# Binder mutations against the toxin RelE

The target is the addiction module toxin RelE.

Target sequence: MIEYSDNFLKEAKKLSKKYKLLKTDLKQAVNEILDNQDLGVYLGCDLYKKRVKNSSIPTGKSGGFRIIIYKQVEEKIILISIYSKNDKESLTDEELSELVNLHFNK

Starting minibinder sequence: SAIERRIADLLQELLDLELEYLDVFWDPRTGGFEETKKTKALKRAKRKRLKELRAEKQVVADQIMAAKEELRKAQQ

Structure prediction before any mutation:
């Protein structure tokens, strides 16, 4: 089961205004997560960074999405953050920890 | 095995529910900033459907967890 943090939903809504095919890209990402258990690259502390194609930009242009995923063993998969590589190169450990804490402390 | 087949079927059901959740969540008809009688009713229906889908996802997720535990015990 996938959960969507409030931060993820807020960021996704903002990106959807700029990238009209975001819904399609998210559906493909969810399929990969559940069907293949493909969470992307492990970052430590139960966090993963998944690269997601941005179908709203021309082939070969920079700007693919990144989804930050939190998953403990045998727990729910939680989507914590989504951003375009054009807007952000990466998140710091403090930023990642803060986003996780915000989700669980609500 | 029968347990493995059941787990595969449940995973497919969960995927279908996740995709429906995204379809309902991203419905553009509820994105307006001015609330009318029509848009207020659509927002209530959307919240209700999302709540139903979360409950259905949780039931399927619990069944997957139970089936995986049965499989683990059968393989010991």
């Amino acid at each position: 089961m996938i959960e969507y943090s409030d931060n993820f939903l807020k960021e996704a809504k903002k990106l959807s205004k700029k990238y009209k095919l975001l819904k399609t890209d998210l559906k493909q990402a969810v399929n990969e997560i559940l069907d293949n258990q493909d969470l992307g690259v492990y970052l430590g502390c139960d966090l993963y960074k998944k690269r997601v194609k941005n179908s709203s930009i021309p082939t070969g242009k920079s700007g693919g999405f990144r989804i930050i995923i939190y998953k403990q063993v045998e727990e729910k998969i939680i989507l914590i953050s989504i951003y375009s590589k054009n807007d952000k190169e990466s998140l710091t450990d403090e930023e990642l920890s803060e986003l996780v804490n915000l989700h669980f402390n609500k | 095995s029968a347990i493995e087949r059941r787990i595969a079927d449940l995973l497919q059901e969960l995927l279908d529910l996740e995709l429906e959740y995204l379809d309902v969540f991203w419905d553009p008809r509820t994105g307006g900033f001015e609330e009318t009688k029509k848009t207020k009713a659509l927002k209530r229906a959307k919240r209700k459907r999302l709540k139903e889908l979360r409950a259905e996802k949780q039931v399927v997720a619990d069944q997957i967890m139970a089936a995986k535990e049965e499989l683990r015990k059968a393989q010991q």

Every structure and outcome here reflects how a prediction model sees the interface, and none comes from a laboratory measurement.

## Design 1

Problem: The binder receives L19M in helix 1 and G31M in the loop. How does it compare with the starting design?

Solution: The pair is predicted to strengthen binding, and this design becomes the current lead. Binder L19 touched target K27, whereas the longer, flexible methionine also reaches V30. Binder G31 had no steady partner, but M31 lies against target K13, whose long carbon chain can accommodate a nonpolar neighbour. Binder L15 loses target L34. Either mutation, or both, could account for the gain.

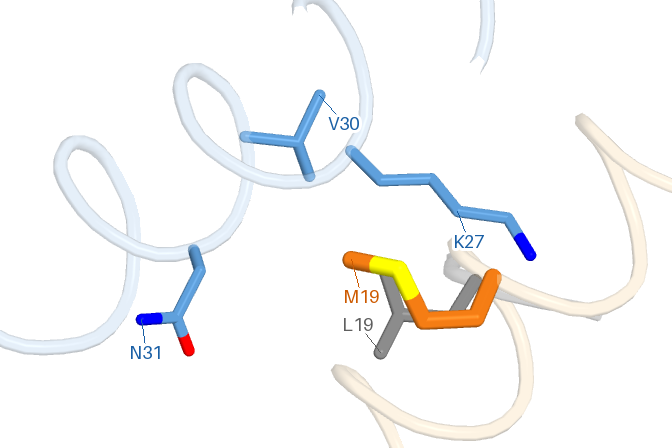
L19M is shown near target K27, V30 and N31, with the old side chain gray, the new one orange and target residues blue. Throughout, dashed lines are the polar contacts of just the one model drawn; some don't hold up in repeat predictions, and the text doesn't count them.

## Design 2

Problem: What does M19I, in binder helix 1, do to the current lead?

Solution: The design ranks lower, so M19 stays. Isoleucine keeps target K27 but no longer reaches V30, and several contacts shift elsewhere. Its branch close to the backbone may suit this helical site less well than methionine's unbranched chain.

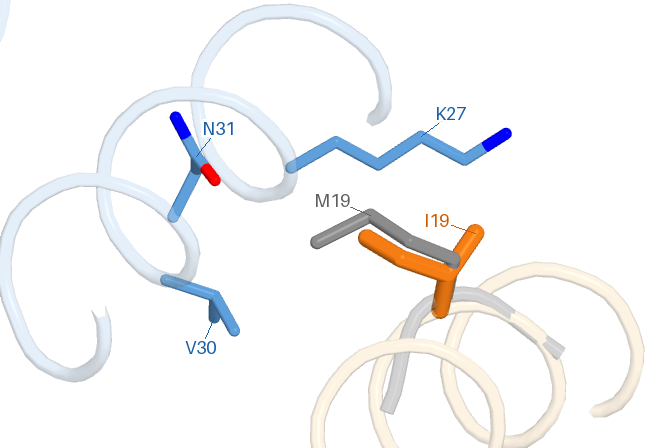
M19I is shown with target K27, V30 and N31.

## Design 3

Problem: How does the binder fare with L14M in helix 1 and K57V in helix 2?

Solution: Together they are predicted to weaken binding, and neither is kept. Both positions still touch target M1, but binder residue 14 loses target L34, and valine cannot reproduce lysine's hydrogen bond to the backbone of target I2. Binder E18 also loses packing against target I2 and V30, while gaining a hydrogen bond to Y4. A looser hold near the target's N-terminus is plausible, though neither mutation can be singled out.

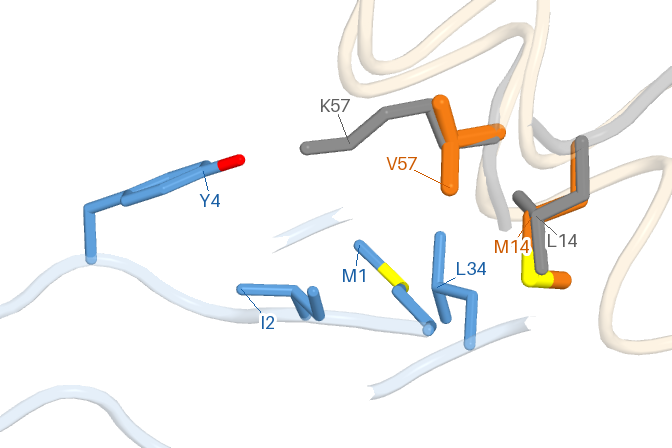
K57V and L14M appear beside target M1, I2, Y4 and L34.

## Design 4

Problem: F33D exchanges an aromatic ring in the binder's loop for a small acid. What follows?

Solution: This mutation is predicted to boost binding and joins the current lead. Binder F33 only grazed target K17, while D33 forms salt bridges with target K13 and K17. Binder Q58 also gains a hydrogen bond to target K76. The benefit may come from complementing the lysines' positive charge, from removing a poorly engaged ring, or from both.

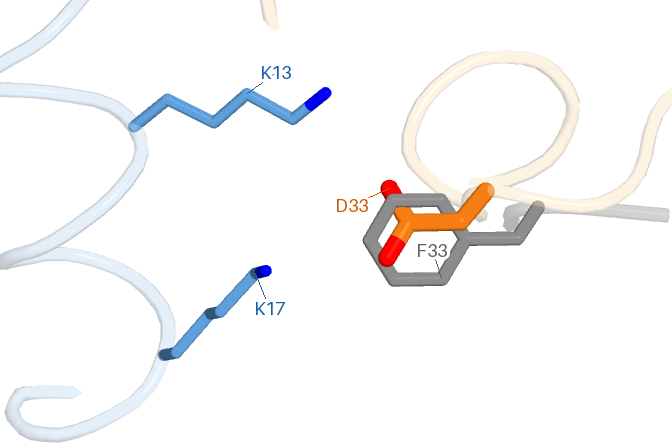
F33D is drawn with target K13 and K17.

## Design 5

Problem: What happens when M19G and L22R enter binder helix 1 together?

Solution: By the model, this design is far less likely to bind, and it is set aside. Binder M19 and L22 both rested against target K27 and V30, with the leucine also meeting target Y4. The variant cannot be placed reliably, so its contacts are unknown. Glycine removes a side chain and tends to destabilize helices, while arginine brings positive charge to a largely nonpolar patch beside a lysine. Either could be responsible.

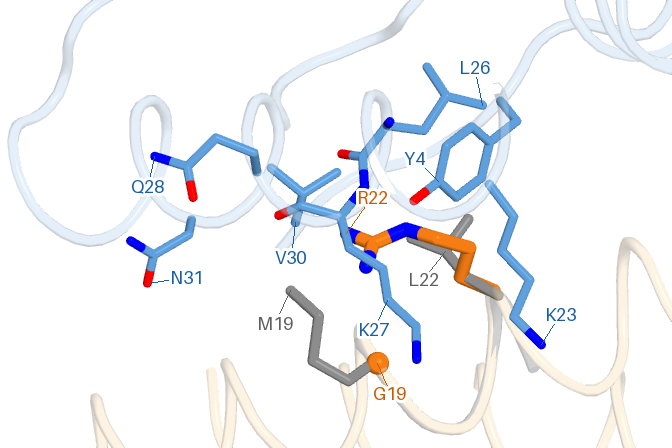
L22R and M19G are overlaid on the earlier design's pose, with target Y4, K23, L26, K27, Q28, V30 and N31.

## Design 6

Problem: Where does F25E, in binder helix 1, rank against the current lead?

Solution: It ranks lower, and F25 is retained. Glutamate still touches target L9, but a charged side chain is probably a poorer partner for leucine than a phenyl ring. Neighbouring binder W26 also loses target S16 and K23, and the salt bridge from binder R54 to target E3 disappears.

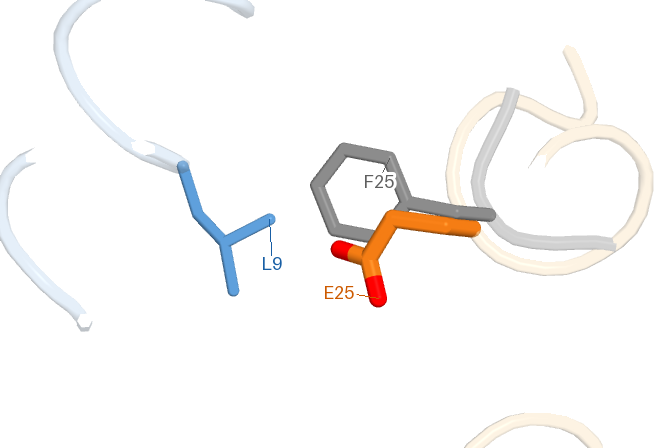
F25E is shown next to target L9.

## Design 7

Problem: W26F puts a smaller aromatic side chain into binder helix 1. How does the prediction respond?

Solution: W26F is predicted to strengthen binding greatly, and it is carried forward. Tryptophan contacted target A12, S16, K23 and L26. Phenylalanine keeps these and adds target L22, while the binder's own L22 regains contact with target L26. The compact ring seems to settle better among these helical residues, perhaps letting the neighbouring surfaces close together.

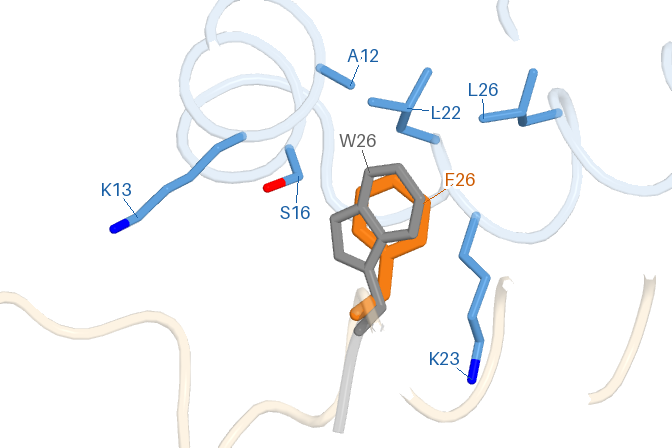
W26F sits among target A12, K13, S16, L22, K23 and L26.

## Design 8

Problem: What is the effect of L11K in binder helix 1 combined with Q58E in helix 2?

Solution: Predicted binding is essentially unchanged, so the current lead stands. Binder position 11 has no steady partner as either leucine or lysine. Binder E58 stays against target M1 but lacks glutamine's hydrogen bond to target K76, while binder D33 picks up a salt bridge to target K13. These changes may be minor or may offset each other.

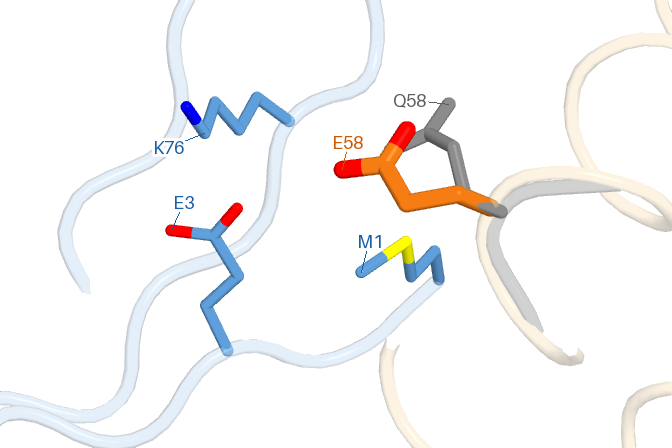
Q58E is drawn with target M1, E3 and K76.

## Design 9

Problem: E18Y replaces an acid in binder helix 1 with an aromatic residue. How does the design rank?

Solution: It ranks far lower, and E18 stays. Like glutamate, tyrosine forms a hydrogen bond to the backbone of target I2 and touches I2, V30 and L34, so its own contacts do not explain the drop. Nearby, however, binder L14 and K57 lose target M1, and binder L22 loses target Y4. The bulky ring may push its neighbours away from the target's strand.

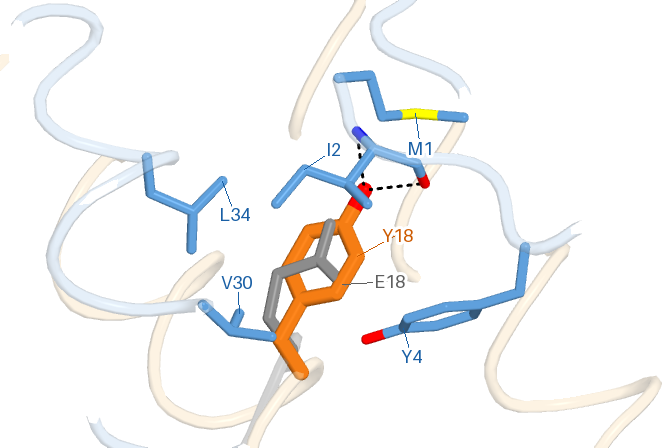
E18Y appears with target M1, I2, Y4, V30 and L34.

## Design 10

Problem: What does the model make of L22A in binder helix 1?

Solution: Binding is predicted to diminish sharply, and the mutation is dropped. Binder L22 spanned target Y4 on the strand and L26, K27 and V30 on the helix. Alanine reaches only K27. Since alanine is comfortable in helices, lost nonpolar packing is the likelier cause, and a new hydrogen bond from binder E18 to target Y4 evidently does not compensate.

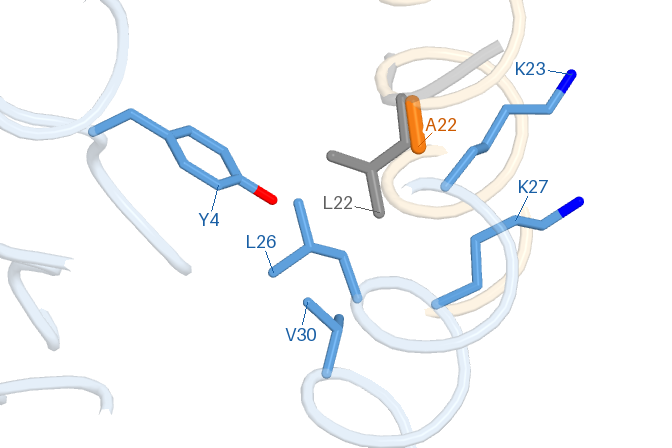
L22A is shown with target Y4, K23, L26, K27 and V30.

## Design 11

Problem: L14W enlarges a nonpolar side chain in binder helix 1. What is the result?

Solution: The model finds this design less likely to bind, so L14 remains. Leucine touched target M1, and tryptophan extends to I2 and L34 as well. Yet binder E18 loses its hydrogen bond to the target I2 backbone and its packing against I2 and V30, engaging target Y4 instead. The large ring appears to gain its contacts by displacing more valuable ones.

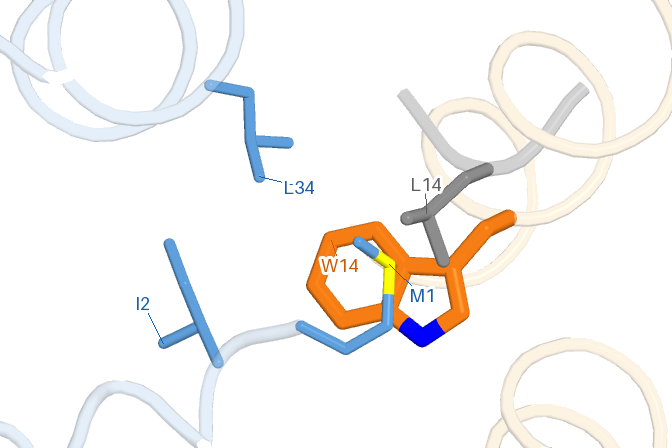
L14W is drawn beside target M1, I2 and L34.

## Design 12

Problem: How do M19L in binder helix 1 and R54K in helix 2 affect the ranking?

Solution: The design ranks about level with the current lead, which is kept. Leucine holds target K27 but gives up methionine's contacts with V30 and N31. Lysine preserves arginine's salt bridge to target E3. Unless the mutations offset each other, methionine's extra reach matters little, which suggests that isoleucine's shape was the difficulty in design 2.

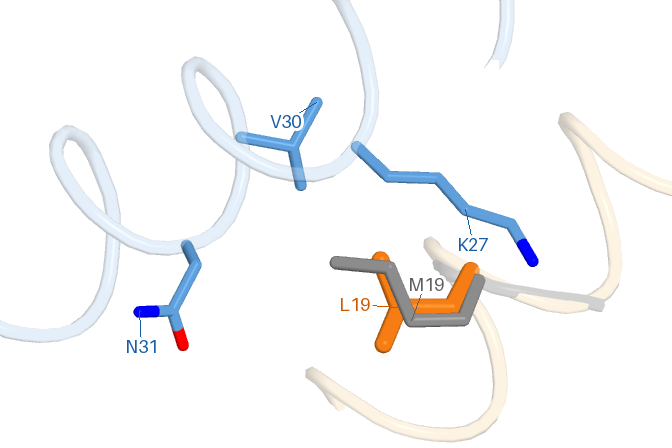
M19L appears near target K27, V30 and N31.

## Design 13

Problem: Q58D places a short acid in binder helix 2. What changes?

Solution: Predicted binding holds steady, and Q58 is retained. Glutamine touched target M1 and formed a hydrogen bond to K76, whereas aspartate makes only a salt bridge with K76. That lysine ends the target chain and is probably mobile and exposed to water, so pairing with it may be worth little.

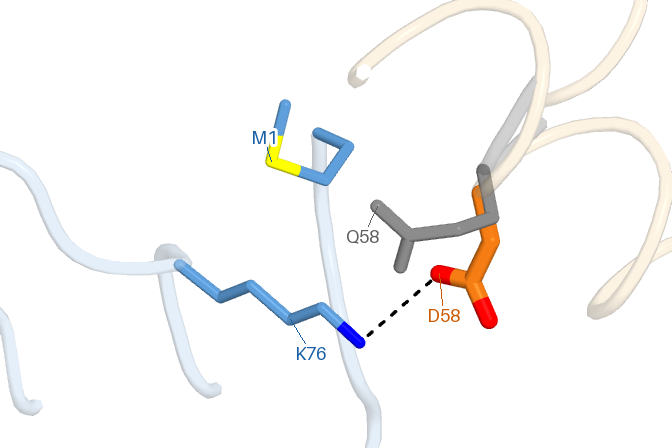
Q58D is shown with target M1 and K76.

## Design 14

Problem: How does Y21I, in binder helix 1, compare with the current lead?

Solution: It is predicted to weaken binding and is not adopted. Binder Y21 lay against target Y4, which isoleucine scarcely reaches. Binder E18 also trades packing against target I2 for a hydrogen bond to Y4. A broad ring probably covers the target tyrosine better than a short, branched chain does.

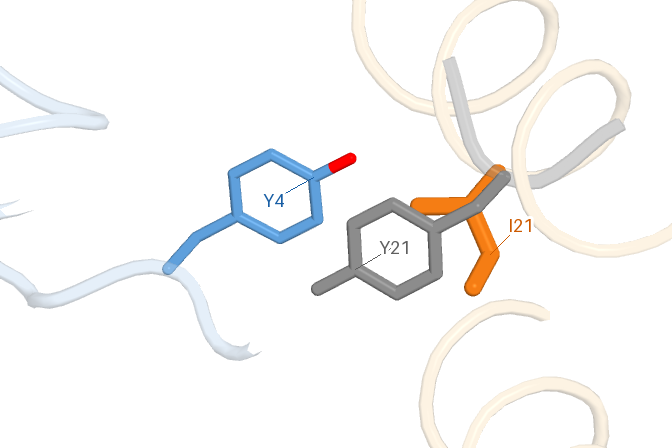
Y21I is drawn next to target Y4.

## Design 15

Problem: The binder takes Y21M in helix 1 and D33E in the loop. Where does it rank?

Solution: The pair ranks lower, leaving the current lead in place. Methionine still touches target Y4, and glutamate keeps the salt bridge to target K17, so the contacts offer no clear explanation. Losing the aromatic ring would fit design 14, but the longer acid could also contribute.

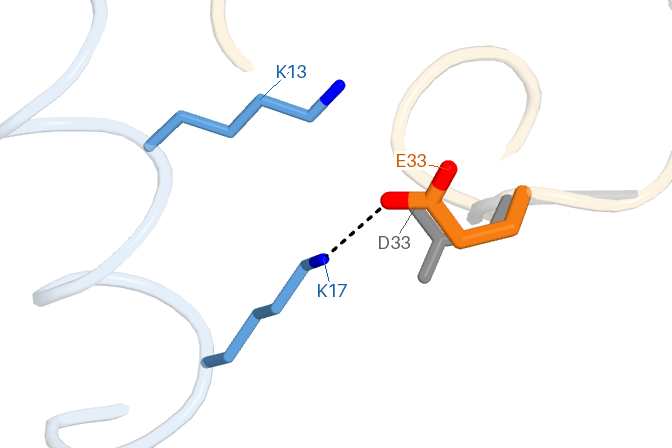
D33E appears with target K13 and K17.

## Design 16

Problem: What if the same binder positions receive Y21F and D33L?

Solution: By the model, the design is about as likely to bind as the current lead, and neither mutation is kept. Phenylalanine maintains contact with target Y4, suggesting that the ring matters more than the hydroxyl. Binder L33 loses the salt bridge to target K17 and finds no steady partner, while binder F25 gains target K13. The bridge may therefore be dispensable, or its loss may be offset.

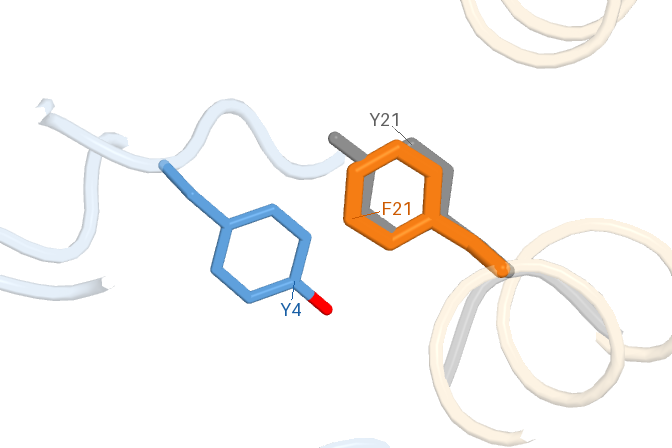
Y21F is shown beside target Y4.

## What the predictions favor

The best design overall is design 7, which carries L19M, G31M, F33D and W26F and ranks far higher than the start.

Final sequence: SAIERRIADLLQELLDLEMEYLDVFFDPRTMGDEETKKTKALKRAKRKRLKELRAEKQVVADQIMAAKEELRKAQQ

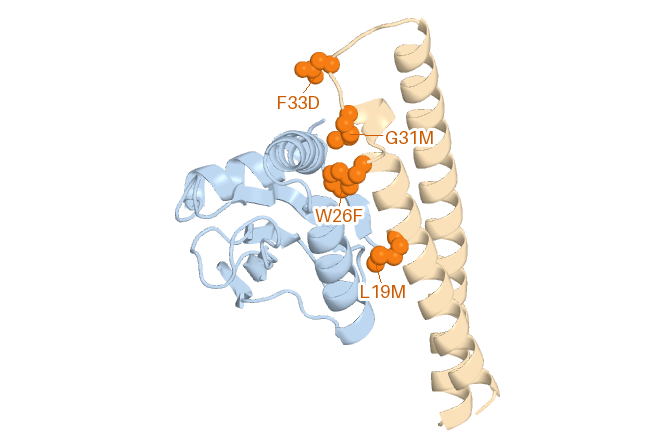
The final complex shows the target in pale blue and the binder in pale orange, with side chains that differ from the start as orange spheres.

The predictions favor a closely fitted, mostly nonpolar face on binder helix 1. Leucine at position 22 spans the target's strand and helix, and phenylalanine at 26 suits the site around target A12, L22 and L26 much better than tryptophan. Aromatic rings are favored at binder position 21, against target Y4, and at 25, against target L9. Position 19 appears to accept methionine or leucine.

Near the target's N-terminus, the favored arrangement has binder E18 and K57 hydrogen bonded to the target I2 backbone, with binder L14 alongside, although K57 is never varied alone. At the edges, aspartate is preferred to phenylalanine at binder position 33 without its charge being clearly essential, M31 may help by contacting target K13, and positions 11, 54 and 58 seem to tolerate the substitutions tried.

The predictions argue against bulky rings at binder positions 14 and 18, isoleucine at 19 or 21, an acid at 25, shrinking residue 22, and combining glycine at 19 with arginine at 22.